The target was the DUF2007 domain-containing protein of Butyricicoccus pullicaecorum.

Target sequence: MLFDKREVFVSYSERDLYQMQHALEQAGIDYVIRQKDIRPHGGARMRWGGNQDAAIEYRILVDKKDEEQARHVIGRC

Starting nanobody, numbered sequentially along the chain: QVQLQESGGGLVQPGGSLRLSCAASGTIDDIDIMGWYRQAPGKERELVASIFDEDRTFYAESVEGRFTISRDNVKNTLYLQMNSLKPEDTAMYYCRDLNTNSWGQGTQVTVSS

Modelled complex:
């Protein structure tokens, strides 16, 4: 059901994303994550060194049927 | 489409160690977020560990300090090193690619004397 996915969370923080994963897992809500590397060209070199933590945008998507519950669960974090 | 296969489970005594492997049939993207999950009989599945872009790792409180998630992008393999195993770690362990929502079939870990 890829076409019925709804985005419920966006962050540049992996820690925040992990916290939301935990909350969604405890609520029994299925989800997927999409990320976009917005770092300058050459991100592979920076990958091993770490640096621009805010340069990766993470999105959590859920099935349409779970959107309201997911937003509620995420909002309590 | 990635297919995942776990291995390395087994029977171990309390305090022992195991290393689980999750081999992919295709290429796991370097930046894919990967996770290990476990499910004990009669319980809900729980997230045990996640590994993010640039190999940043996060763990469930119940396993922190004892388990280590890692990956080898050359071998296209995800690992879970499990040390100081306890009976409560007994479960079916699954790897998951959170970007593709692909799951392995699981490998059983049993911690018993």

All structures and binding outcomes below were computed, and none was tested experimentally.

The first mutant carried I31V and Y59F, with the starting nanobody as the reference. Binder I31 in CDR1 and Y59 in CDR2 had made backbone hydrogen bonds to target Q35 and Y18, respectively. The changes did not appreciably alter predicted affinity and were not retained. V31 kept its bond, as expected of a main-chain interaction, while F59 made no stable contact.

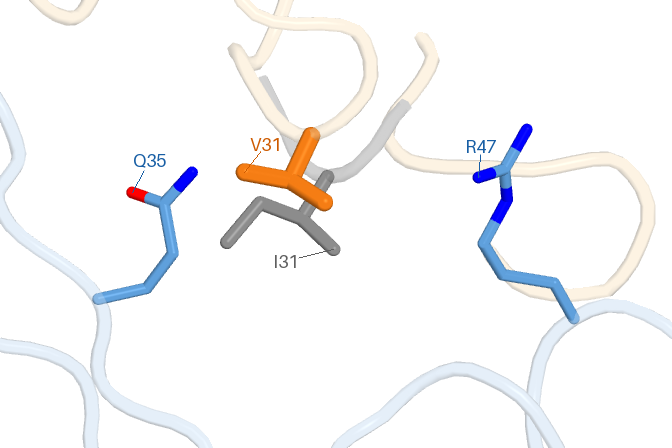
I31V beside target Q35 and R47, with the old side chain in gray, the new one in orange and target residues in blue. The close-ups each come from a single predicted structure, whose polar contacts are dashed; the description keeps to bonds found in a majority of the models.

F58P replaced a CDR2 phenylalanine that had rested against target E14, R15 and Y18. Predicted association was disfavored relative to the reference. P58 reached only Y18, binder D53 sat near the like-charged target E14, and binder L98 lost its packing against target I33. Reduced coverage of the target helix probably contributed.

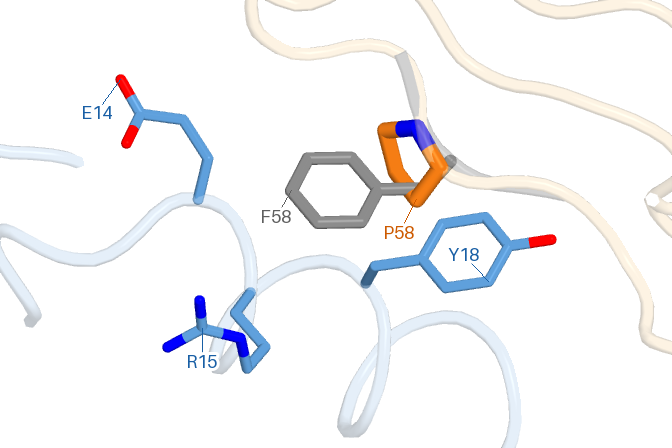
F58P with target E14, R15 and Y18.

The next mutant combined S50V and E54D in CDR2 with L98T and N99M in CDR3. S50 had touched target Y18, and E54 had no stable partner. L98 had packed against target Y31 and I33 and paired with the I33 backbone, while N99 had hydrogen-bonded to target I33, R34 and Q35. The combination was very harmful to predicted binding. No reliable complex emerged, possibly because CDR3 lost its hold on the target strand, although no single change could be blamed.

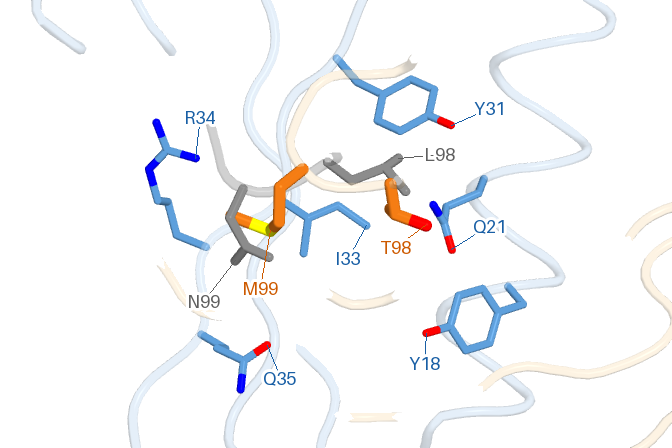
N99M and L98T with target Y31, I33, R34 and Q35.

F58N put a small amide in place of the ring lying against target E14, R15 and Y18. Against the reference, this mutant lost heavily on predicted affinity. It could not be placed confidently, suggesting that the starting interface relied on the ring's packing.

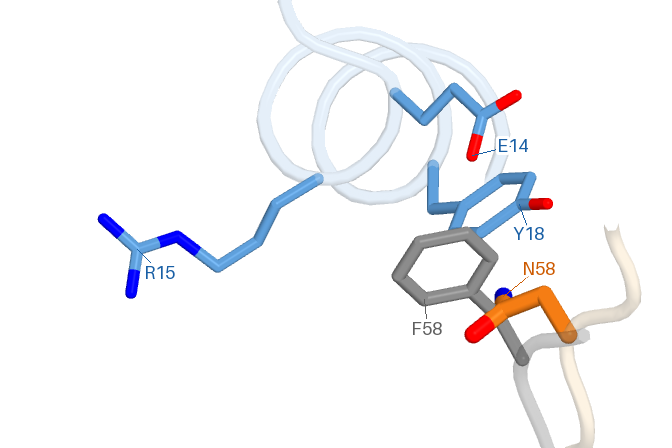
F58N with target E14, R15 and Y18.

I33Y and F52W enlarged two hydrophobic residues. Binder I33 in CDR1 had contacted target I33, Q35 and Y58, and F52 in CDR2 had contacted target E14, L17 and Y58. With both changes, predicted affinity fell sharply. The binding geometry was unresolved, and crowding by either larger ring was a possible cause.

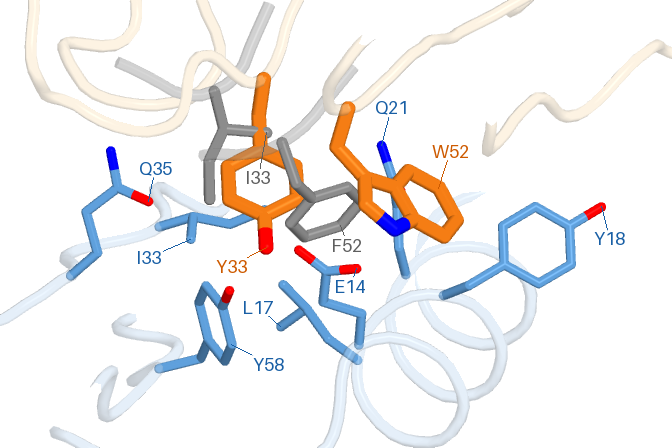
I33Y and F52W with target E14, L17, I33, Q35 and Y58.

F58Y added a hydroxyl to the ring on target E14, R15 and Y18, while N99V replaced the residue bonded to target I33, R34 and Q35. Together they decreased predicted affinity. Binder Y58 kept the same packing partners, but V99 only grazed target V32 and I33. The lost hydrogen bonds were the likelier cause, though the changes were not separated.

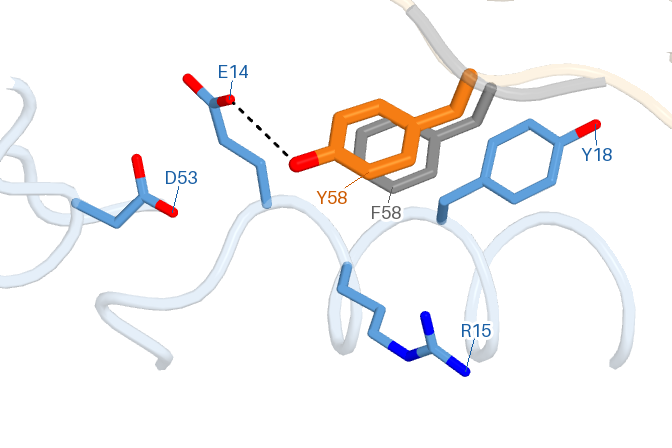
F58Y with target E14, R15 and Y18.

F52D introduced a carboxylate where phenylalanine had met target E14, L17 and Y58. Modelled association was strongly disfavored relative to the reference. No dependable pose was found. Aspartate presumably gave up nonpolar packing and may also have repelled E14.

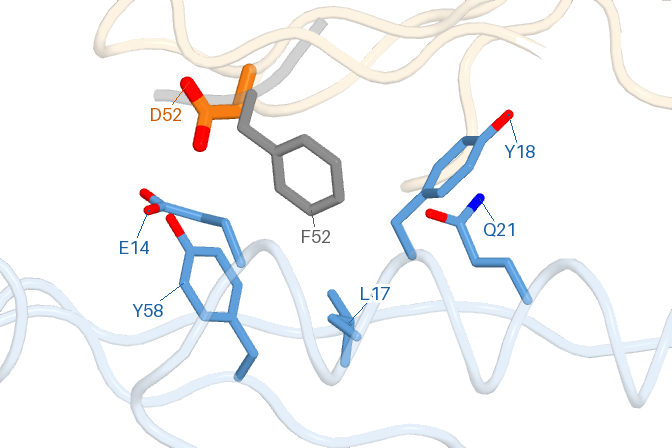
F52D laid onto the reference pose, with target E14, L17 and Y58.

F58L exchanged the aromatic contact with target E14, R15 and Y18 for an aliphatic side chain. The change was very harmful to predicted binding. The complex was poorly defined, suggesting that hydrophobicity alone was insufficient here. The contacts did not explain why proline had cost less.

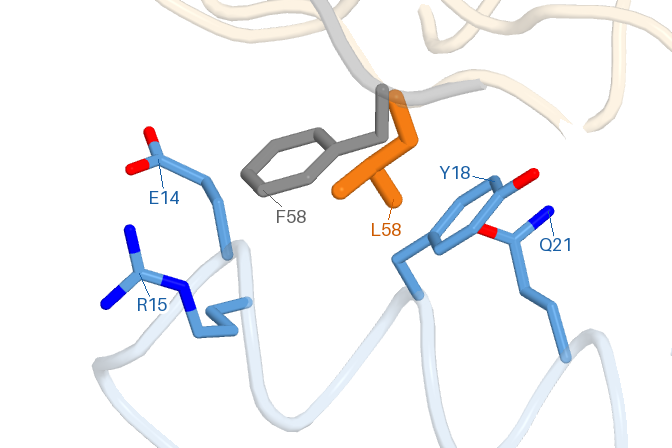
F58L laid onto the reference pose, with target E14, R15 and Y18.

F52Q placed a neutral polar residue at the site facing target E14, L17 and Y58. The mutant lost to the reference on predicted affinity by a wide margin. Like F52D, it had no reliable pose, pointing to the missing ring more than to charge as the shared problem.

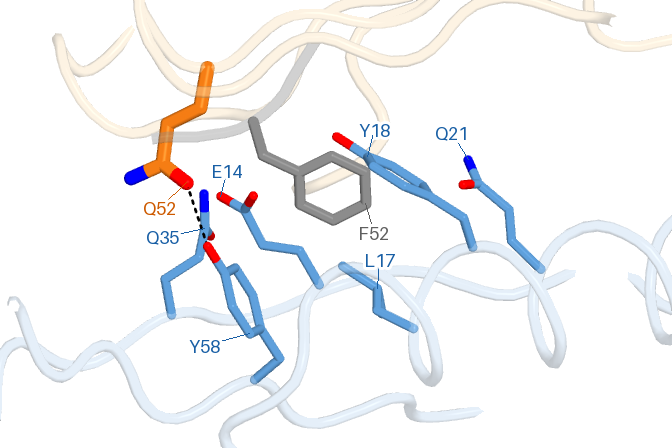
F52Q with target E14, L17 and Y58.

Another mutant joined D32H in CDR1 to F52R, E54W and R56N in CDR2. D32 had grazed target Q35, F52 had packed against target E14, L17 and Y58, E54 had lacked a stable partner, and R56 had formed a salt bridge with target E14. Predicted affinity fell steeply. No contacts could be assigned with confidence. Removing F52 may have been enough, given the single changes at that position.

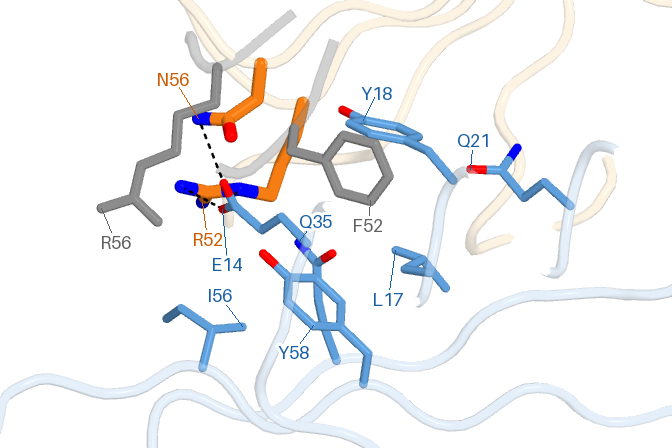
F52R and R56N with target E14, L17 and Y58.

N101Y altered a CDR3 residue that had hydrogen-bonded to target D30 and touched V32. The change decreased predicted affinity. Y101 spread across target K5, D30, Y31, V32 and D63, hydrogen-bonding to D63 instead of D30. Elsewhere, binder R96 lost its salt bridge to target E25, I31 its bond to target Q35, and L98 its packing against target Y31. The ring apparently gained local contacts by displacing more useful ones.

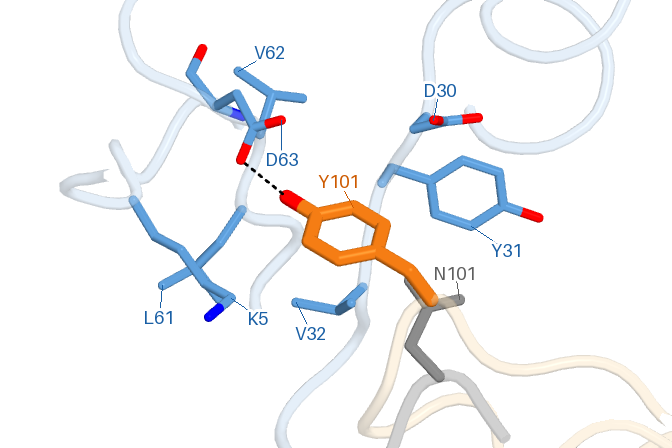
N101Y with target K5, D30, Y31, V32 and D63.

L98R put a charge where leucine had lain against target Y31 and I33. Predicted association was strongly disfavored relative to the reference. The binder found no well-defined position, plausibly because burying a guanidinium group against this largely nonpolar patch was costly.

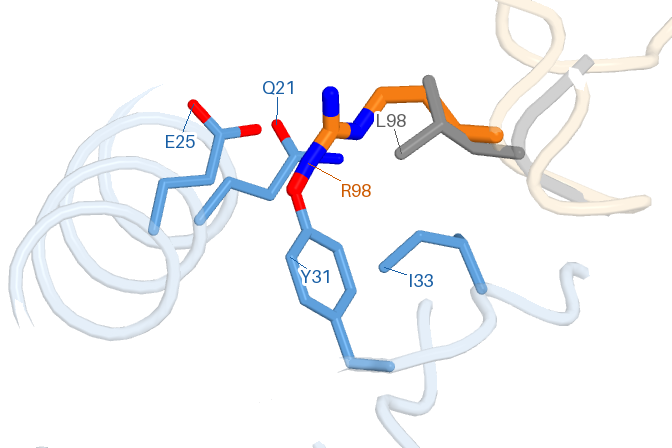
L98R with target Q21, E25, Y31 and I33.

D53S, E54D, D55G and F58P together remodelled CDR2. The three acidic residues had made no lasting contacts, whereas F58 had covered target E14, R15 and Y18. The set was very harmful to predicted binding. Unlike F58P alone, it yielded no credible complex, so the added changes may have disturbed the loop's shape, perhaps through glycine's flexibility.

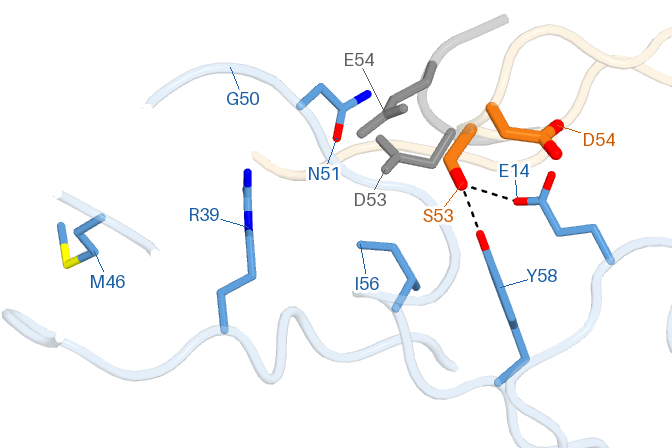
D53S and E54D with target E14, R39, I56 and Y58.

R56Y replaced the CDR2 arginine that had both packed against target E14 and formed a salt bridge with it. This mutant won on predicted affinity by a wide margin and became the reference. Y56 still lay against E14, and binder D53 gained contact with target I56, although I31 lost its bond to target Q35. An exposed salt bridge often contributes little, and a rigid ring may have packed better than the flexible arginine.

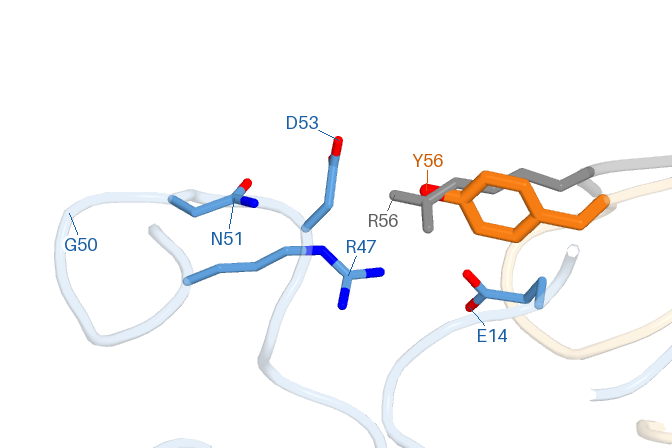
R56Y with target E14, R47, G50, N51 and D53.

I33V and E54R were made on the R56Y background. There, binder I33 had touched target I33 and Q35, and E54 had formed a salt bridge with target R39. Predicted affinity rose, and both changes entered the reference. V33 kept the same partners, R54 hydrogen-bonded to the backbone of target D53, and binder D53 gained a backbone hydrogen bond to target Y58. A less acidic CDR2 may have settled better, but neither change was tested alone.

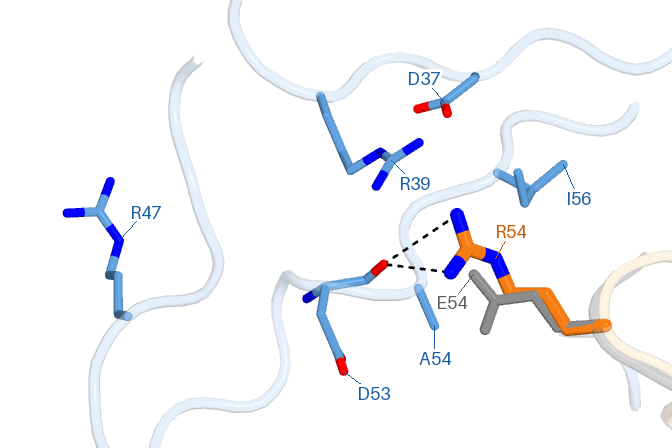
E54R with target D37, R39, D53 and I56.

The next mutant carried D32G, Y56V, L98S and N101R. On the target, D32 had brushed Q35, Y56 had covered E14, L98 had met Y31 and I33, and N101 had engaged D30 and V32. The changes decreased predicted affinity and were discarded. G32 and V56 kept their partners, and S98 held target I33 but lost Y31. R101 formed a salt bridge with target D30 but approached the positive K5. Binder I31 and M34 gained packing against target W48, and V33 against target Y58. These gains were perhaps outweighed by losses, including the R96 salt bridge to target E25 and the N99 bond to the target I33 backbone.

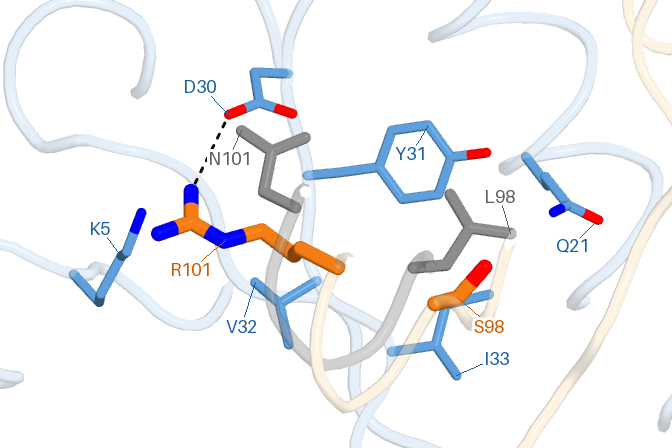
L98S and N101R with target K5, D30, Y31, V32 and I33.

D32F, D53A, F58N and L98F spanned all three CDRs. On the target, D32 had brushed Q35, D53 had contacted I56 and Y58, F58 had covered E14, R15 and Y18, and L98 had met Y31 and I33. Predicted association was favored over the reference, and all four changes were kept. F32 had no stable contact, A53 retained target I56 and the backbone bond to target Y58, and N58 touched only target Y18. F98 packed against target Q21 and I33 and preserved the backbone pairing. Binder I31 regained its bond to target Q35 and packed against Q35 and D37, while V33 lost contact with target I33 and S50 with target Y18. Because F58N alone had been very damaging in the starting design, the accompanying or earlier changes probably compensated for it.

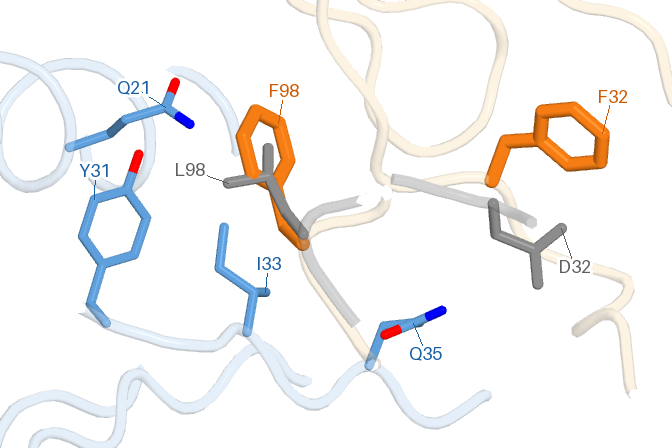
L98F and D32F with target Q21, Y31, I33 and Q35.

This mutant was the best design overall, with predicted binding far better than at the start. It carried D32F, I33V, D53A, E54R, R56Y, F58N and L98F.

Final sequence: QVQLQESGGGLVQPGGSLRLSCAASGTIDDIFVMGWYRQAPGKERELVASIFARDYTNYAESVEGRFTISRDNVKNTLYLQMNSLKPEDTAMYYCRDFNTNSWGQGTQVTVSS

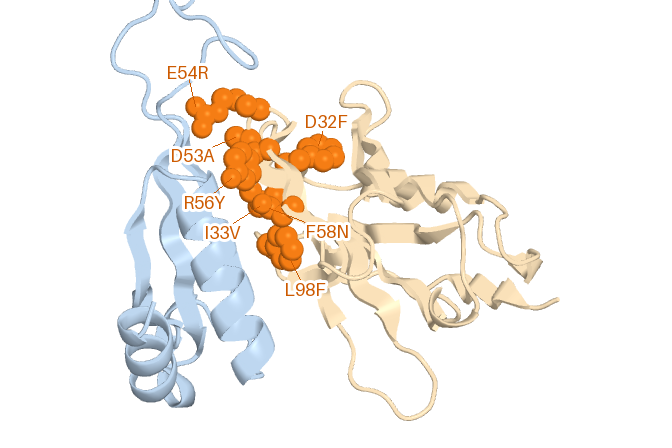
The final complex, with the target in pale blue, the binder in pale orange and side chains that differ from the start as orange spheres.

Overall, the predictions favored a binder that covered the target helix with aromatic residues and hydrogen-bonded along the neighboring strand. In the final design, binder F52 lay against target E14, L17, Y18, Q21 and Y58, and every mutant that replaced it fared much worse. Tyrosine at binder position 56, against target E14 and R15, was the only improvement traced to a single change. Binder R54 ended in a salt bridge with E14, while framework Y37 and L47 together engaged target Q21, E25 and Y31. Position 58 appeared to need a ring in the starting design but accepted asparagine after other changes.

Along the strand, the predictions favored leucine or phenylalanine at binder position 98, with its backbone paired to target I33. They also favored asparagine at 99 for hydrogen bonds to target I33, R34 and Q35, a compact asparagine at 101 beside target D30, and intact salt bridges from R96 to target E25 and D30. They argued against polar or charged residues at 52, arginine at 98 and bulk at 101, and, less certainly, against small polar residues at 98 and nonpolar ones at 99, which were tested only in combination.